Reshaping a nanobody against a Clostridiales monooxygenase

The target is an antibiotic biosynthesis monooxygenase from a Clostridiales bacterium, and the binder is a nanobody of 114 residues.

Target sequence: MLVLNVYYKVKPGKREEFYEAVAQSGVAEASRQEAGNIKYDYFRATDDPDLLLLIEHWKDQEAFDFHIQQPHFKELGSIKEEYVTDTNIMKLEG

Starting nanobody: QVQLQESGGGLVQAGGSLRLSCAASGSDRRPHNMGWYRQAPGKQREFVAISFSDISFEAGSVKGRFTISRDNAKNTVYLQMNSLEPEDTAVYYCNVYEDGRDYWGQGTQVTVSA

Co-folded model of the target and the binder:
Amino acid sequence: MLVLNVYYKVKPGKREEFYEAVAQSGVAEASRQEAGNIKYDYFRATDDPDLLLLIEHWKDQEAFDFHIQQPHFKELGSIKEEYVTDTNIMKLEG
Amino acid sequence: QVQLQESGGGLVQAGGSLRLSCAASGSDRRPHNMGWYRQAPGKQREFVAISFSDISFEAGSVKGRFTISRDNAKNTVYLQMNSLEPEDTAVYYCNVYEDGRDYWGQGTQVTVSA
């Protein structure tokens, strides 16, 4: 199982706008419908208003490689450019 | 309309290295997503690597051997290919995703001899 904890640092005051744009894109629903997806969920940091966490679980590397080729993944590029100042990924296998 | 020009392909012996380049032009904005795919004779085009915003990913089959990088000032993406194997022989295509569409270059041939 491949686990990614994706920490998005968002522009000050823009976390809810970023999440709304992501929600409107449909990426979470589309990602959960992929055969290789186990989990795709967003979490707000309670003590940092500019931090949004995405937790992704994929069956294996092949499932993740399929995911990053999808239009719903690629659509996030422009959304991230508008709202996100830094992306940190903690990748775990287990 | 985005235009893509690949370069850097060629013939190399197994264990060797090549660096591919792809320059993007014809867009008002810097592409957010640039990547590399490859197609061997008789096979479907397959994913190799993507530069996605401020992060990048390489396909599992080439991870540890291939590295994608980008020069935003030149709108150019690179693919550093190390430890090449005969199975890496293919036409390598540059890709940009913009405005809901994939754009493709004409490709550059990479041939890895035993």

The site combines a helical stretch of the target, from Gln61 to Glu81, with strand residues including Thr87 and Ile89. It offers hydrophobic side chains, such as Phe64, Ile68 and Phe73, and charged ones, such as Lys74, Lys80 and Glu81.

None of these nanobodies has been made or assayed; structures and outcomes alike are computed. Numbering runs sequentially along each chain, without an antibody scheme. Every replacement is in the binder, and each variant is compared with its parent, the best design so far.

1. His32, in the binder's CDR1 loop, rests against target Gly77, Ser78 and Glu81. Is the His32→Ala variant expected to keep, gain or lose binding? Result: It is likely to gain binding, and it becomes the parent. Of those neighbors, Ala32 touches only Glu81. Binder Ser53 gains a hydrogen bond to that same glutamate, while binder Tyr97 loses its hydrogen bond and packing with target Glu75. Removing the ring may let the CDR2 loop settle more favorably against the helix.

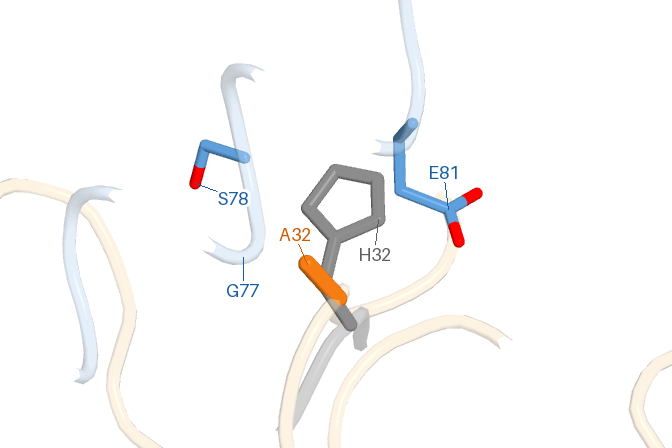
His32→Ala beside target Gly77, Ser78 and Glu81, with the old side chain gray, the new one orange and target residues blue. Here and below, any dashes link polar atoms that lie close in one sampled model; the discussion ignores those that don't recur across predictions.

2. Ala32 touches target Glu81, and Tyr97 in CDR3 lies against target Pro71 and Lys74. What happens to binding with Ala32→Lys + Tyr97→Met? Result: Binding probably deteriorates sharply, and the parent stays. The variant cannot be placed reliably on the target, so its contacts are unknown. Renewed bulk at position 32 or loss of the aromatic ring at 97 could be responsible, but the pair does not separate them.

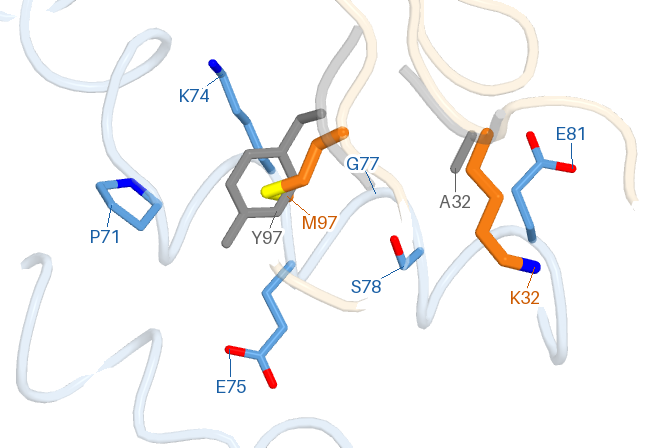
Ala32→Lys + Tyr97→Met with target Pro71, Lys74, Glu75, Ser78 and Glu81.

3. Ser53 in CDR2 touches target Lys80 and Glu81, hydrogen bonding to the latter. Would Ser53→Ala make the binder better? Result: Probably not; it looks worse, and serine is kept. Alanine still meets Lys80 but loses Glu81. Binder Tyr97 recovers its contacts with target Glu75, apparently without making up the difference. Since alanine is serine without the hydroxyl, the missing hydrogen bond is the likely cost.

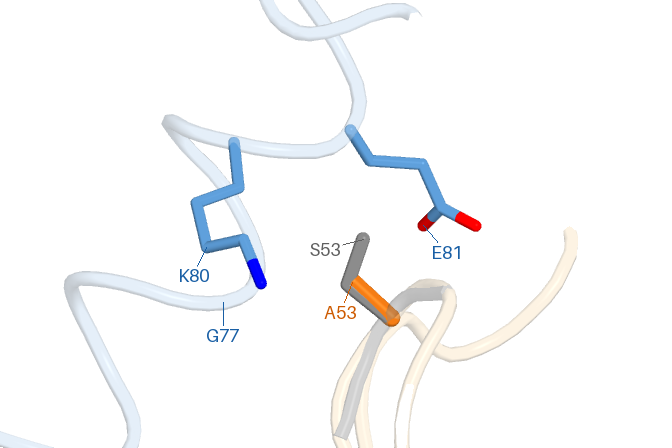
Ser53→Ala near target Gly77, Lys80 and Glu81.

4. In CDR2, Asp54 forms a salt bridge with target Lys80 and hydrogen bonds with the backbone and side chain of target Thr87. Binder Phe57 nestles among target Phe64, Ile68, Phe73 and Ile89. Should Asp54→Leu + Phe57→Trp be considered a downgrade? Result: Yes, a large predicted downgrade, and neither replacement is kept. No trustworthy model of the complex emerges. Leucine cannot supply aspartate's polar bonds, and tryptophan may crowd the hydrophobic patch; either or both could matter.

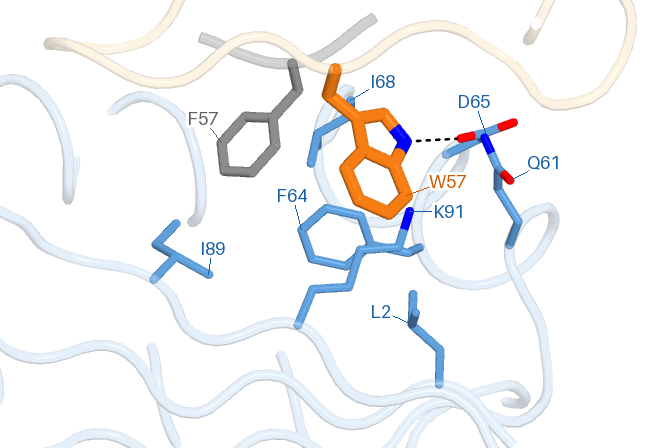
Phe57→Trp among target residues including Phe64, Asp65, Ile68 and Ile89.

5. While bonding to target Lys80 and Thr87, Asp54 also sits near the like charge of target Asp86. Which direction does binding move with the neutral replacement Asp54→Asn? Result: Steeply downward in the prediction, so aspartate stays. Asparagine only grazes those target residues. Binder Ser53 also loses its packing against Lys80, although binder Asn33 gains packing against target Lys74. Because the shape changes so little, the negative charge probably anchors this loop, and its attraction to Lys80 seems to outweigh any repulsion from Asp86.

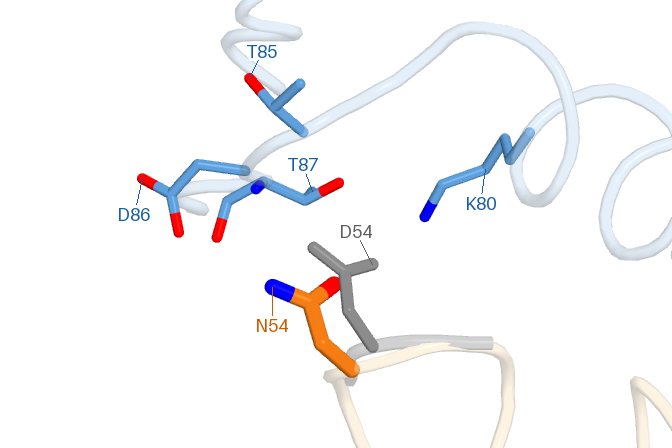
Asp54→Asn with target Lys80, Thr85, Asp86 and Thr87.

6. Ile50 in CDR2 just brushes target Ile68, while binder Tyr97 leans on target Pro71 and Lys74. Does Ile50→Leu + Tyr97→Lys push affinity up or down? Result: Predicted affinity goes far down, and the parent stands. The binding arrangement is too uncertain to read contacts from. A lysine in place of the ring might repel Lys74, but the altered branching at position 50 cannot be excluded as a cause.

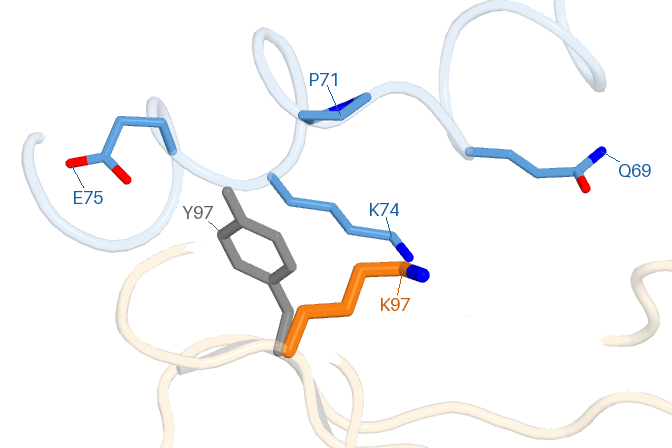
Tyr97→Lys, laid onto the parent's pose, near target Gln69, Pro71, Lys74 and Glu75.

7. Phe52 in CDR2 covers target Phe73, Leu76, Gly77 and Lys80. Should we expect Phe52→Arg to keep, gain or lose binding? Result: It is likely to lose a great deal, and it is set aside. The model finds no convincing way to seat this variant. A long, positively charged side chain plausibly fits poorly on a partly hydrophobic surface flanked by target Lys74 and Lys80.

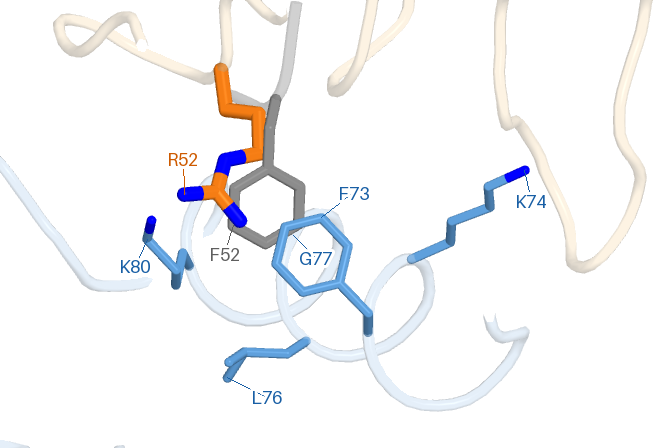
Phe52→Arg with target Phe73, Lys74, Leu76, Gly77 and Lys80.

8. Asp102 in CDR3 makes a salt bridge with target Lys74. What happens when the binder carries Asp102→Trp? Result: Binding probably weakens greatly, and the parent is retained. Tryptophan lies against target Pro71 and Lys74. That lysine also gains packing from binder Asn33 and Ile50 and a hydrogen bond from binder Asn95. The salt bridge is gone, however, and the added contacts apparently cannot replace it. A busier interface need not be a better one.

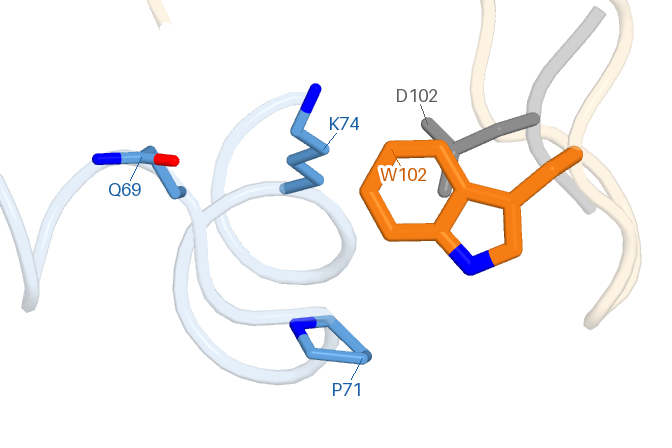
Asp102→Trp beside target Gln69, Pro71 and Lys74.

9. Phe57 occupies the patch formed by target Phe64, Ile68, Phe73 and Ile89, while Asn95 in CDR3 hardly reaches target Lys74. Would Phe57→Tyr + Asn95→Arg improve the binder? Result: Probably not; it looks far worse and is dropped. There is no dependable structure to inspect. Tyrosine might bury a hydroxyl among hydrophobic groups, and arginine might bring positive charge too near Lys74, but neither is tried alone.

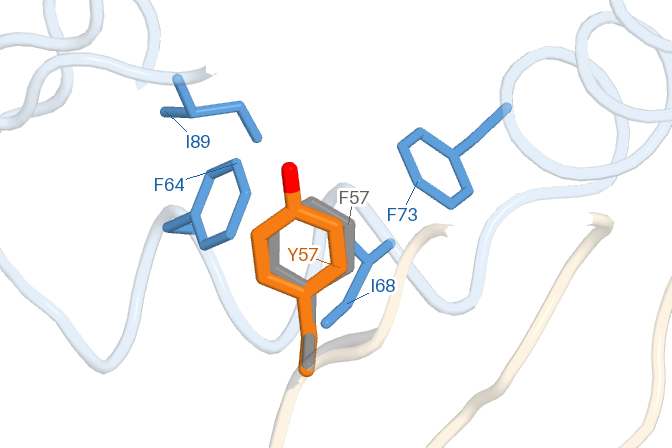
Phe57→Tyr, laid onto the parent's pose, with target Phe64, Ile68, Phe73 and Ile89.

10. Ile55 in CDR2 rests on the target strand at Thr87 and Ile89. Is Ile55→Thr a downgrade from the parent? Result: No, it is predicted to be essentially a lateral move, and the parent keeps isoleucine. Threonine touches the same residues. Both side chains branch close to the backbone, so the smaller, more polar one may provide all the packing needed here.

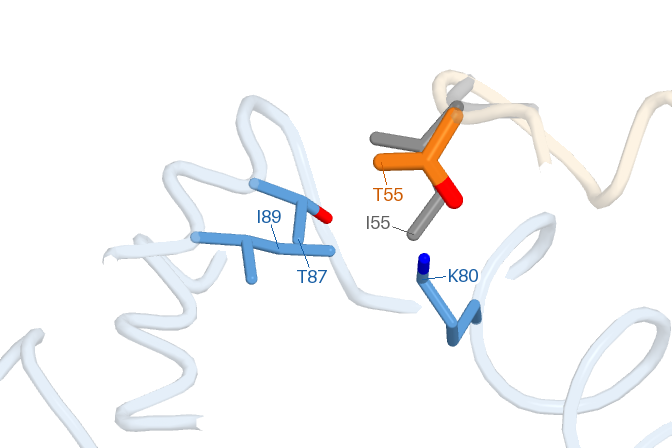
Ile55→Thr near target Lys80, Thr87 and Ile89.

11. Consider again binder Asp102, the salt bridge partner of target Lys74. Which way does binding move with Asp102→Glu? Result: Nowhere; predicted binding stays about flat, and aspartate remains. Glutamate preserves the bridge despite its extra length. Set beside the tryptophan variant, this suggests that negative charge matters more here than exact reach.

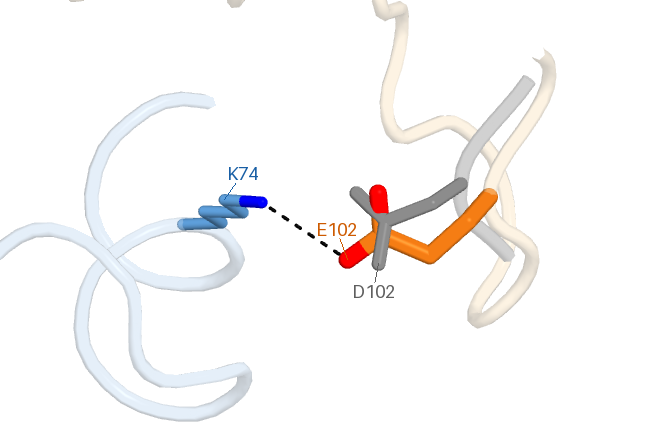
Asp102→Glu with target Lys74.

12. Phe52 contacts target Phe73, Leu76, Gly77 and Lys80, whereas Gly100 in CDR3 has no consistent target partner. Do you think Phe52→Ser + Gly100→Lys pushes affinity up or down? Result: Up, by prediction, and both replacements join Ala32 in the new parent. Ser52 retains only Phe73, and Lys100 makes glancing contact with target Glu75. Binder Ile50 now packs against target Ile68 and Phe73, and binder Asn33 against target Lys74. A small residue at 52 may let its neighbors move closer, as arginine presumably could not, and the lysine may feel some attraction to Glu75. Neither replacement can take the credit alone.

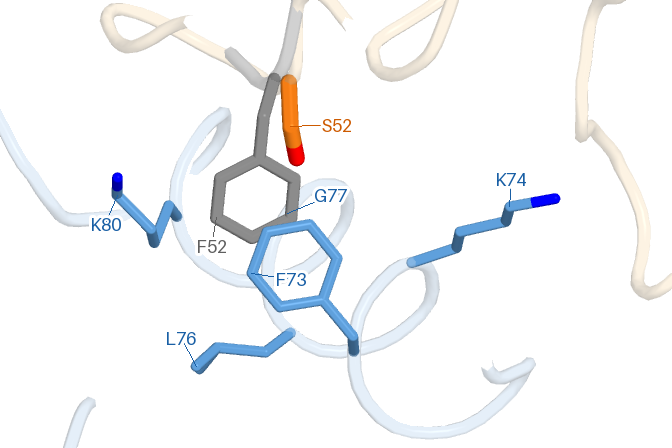
Phe52→Ser with target Phe73, Lys74, Leu76, Gly77 and Lys80.

13. In this parent, Ile55 still meets target Thr87 and Ile89, and its CDR2 neighbor Ser56 makes no lasting contact with the target. Is Ile55→Thr + Ser56→Leu expected to keep, gain or lose binding? Result: It is likely to keep it, and the parent is unchanged. Threonine holds the same strand contacts, leucine finds no steady partner, and binder Ile50 loses its packing against target Phe73. This fits the earlier tolerance at 55 and suggests that position 56 contributes little.

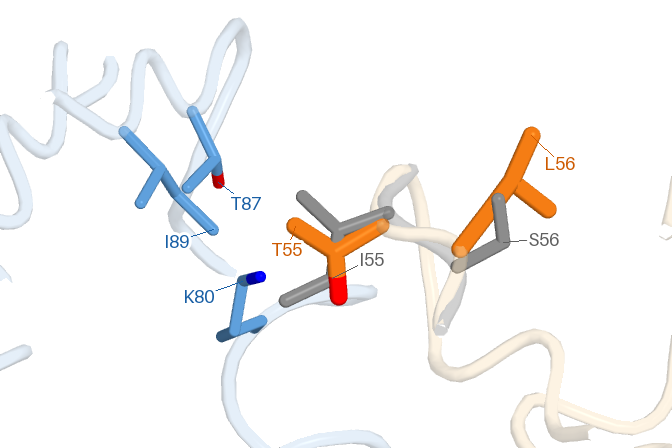
Ile55→Thr + Ser56→Leu near target Lys80, Thr87 and Ile89.

14. Glu58 in CDR2 only skims target Asp65. Binder Tyr97 now lies against target Pro71, Lys74 and Glu75, with a hydrogen bond to Glu75. What becomes of binding with Glu58→Asp + Tyr97→Ile? Result: It probably deteriorates severely, and the pair is discarded. The variant has no reliable placement on the target. Every variant lacking Tyr97 so far fares badly, which points to a role for the tyrosine, though each also carries another replacement.

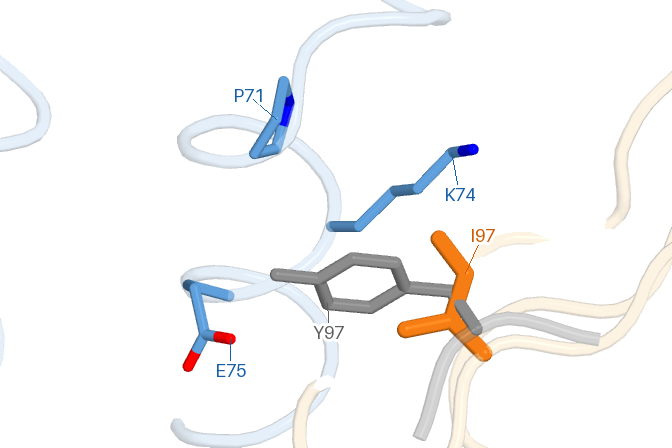
Tyr97→Ile, laid onto the parent's pose, beside target Pro71, Lys74 and Glu75.

15. Ser53 now touches target Gly77 and Lys80 and still hydrogen bonds to target Glu81. Would Ser53→Leu make a better binder? Result: Probably not; it looks worse and is not carried forward. Leucine contacts Lys80 and Glu81 but lacks the hydrogen bond. Binder Ala32 loses its packing with target Ser78 and Glu81, as does binder Ile50 with target Phe73. As with alanine, the missing bond is a likely cause, and here bulk may also displace the neighbors.

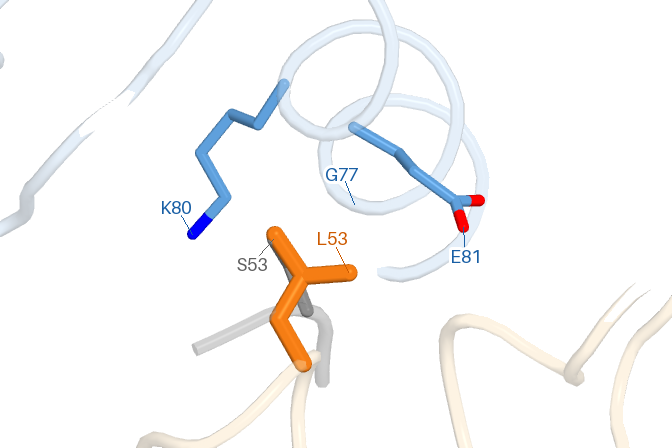
Ser53→Leu with target Gly77, Lys80 and Glu81.

16. Ser53 sits against target Gly77 and Lys80 and bonds to target Glu81, and threonine also carries a hydroxyl. Should Ser53→Thr count as a downgrade? Result: Yes, a predicted downgrade, so serine stays. Threonine touches the same residues, but its hydrogen bond goes to Lys80, and binder Ala32 loses contact with target Ser78. Alanine, leucine and threonine all give up the bond to Glu81, suggesting that a hydroxyl helps here when it reaches that particular partner.

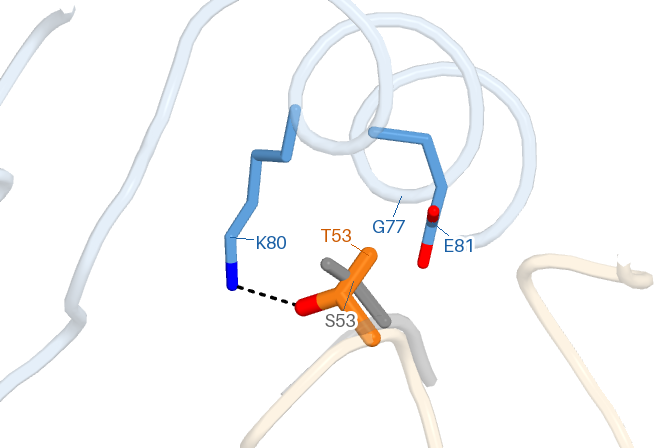
Ser53→Thr with target Gly77, Lys80 and Glu81.

The best design overall is variant 12, which carries His32→Ala + Phe52→Ser + Gly100→Lys and is predicted to bind far better than the starting nanobody.

Final nanobody: QVQLQESGGGLVQAGGSLRLSCAASGSDRRPANMGWYRQAPGKQREFVAISSSDISFEAGSVKGRFTISRDNAKNTVYLQMNSLEPEDTAVYYCNVYEDKRDYWGQGTQVTVSA

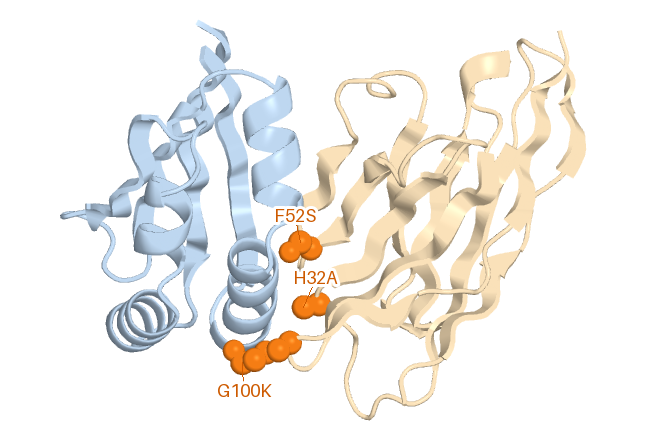
The final complex, with the target pale blue, the binder pale orange and the side chains that differ from the start as orange spheres.

What, then, does this target want from a binder? The predictions favor negative charges facing its lysines: binder Asp54 against target Lys80, with hydrogen bonds to target Thr87, and aspartate or glutamate at binder position 102 against target Lys74. They favor serine at 53, bonded to target Glu81, and a small residue at 32. Serine at 52 with lysine at 100 is favored as a pair.

For packing, the best model places binder Phe57 and Ile50 on the hydrophobic patch around target Ile68 and Phe73, and binder Tyr97 against target Pro71, Lys74 and Glu75. These look worth keeping, although the evidence comes from paired replacements. Binder position 55 accepts isoleucine or threonine, and 56 appears tolerant. Binder Arg30, Asn33, Phe47 and Gly60 also contact the target but are never varied.

The predictions argue against removing the charge at binder positions 54 or 102, putting arginine at 52, or trading the hydrogen bond of Ser53 for extra bulk.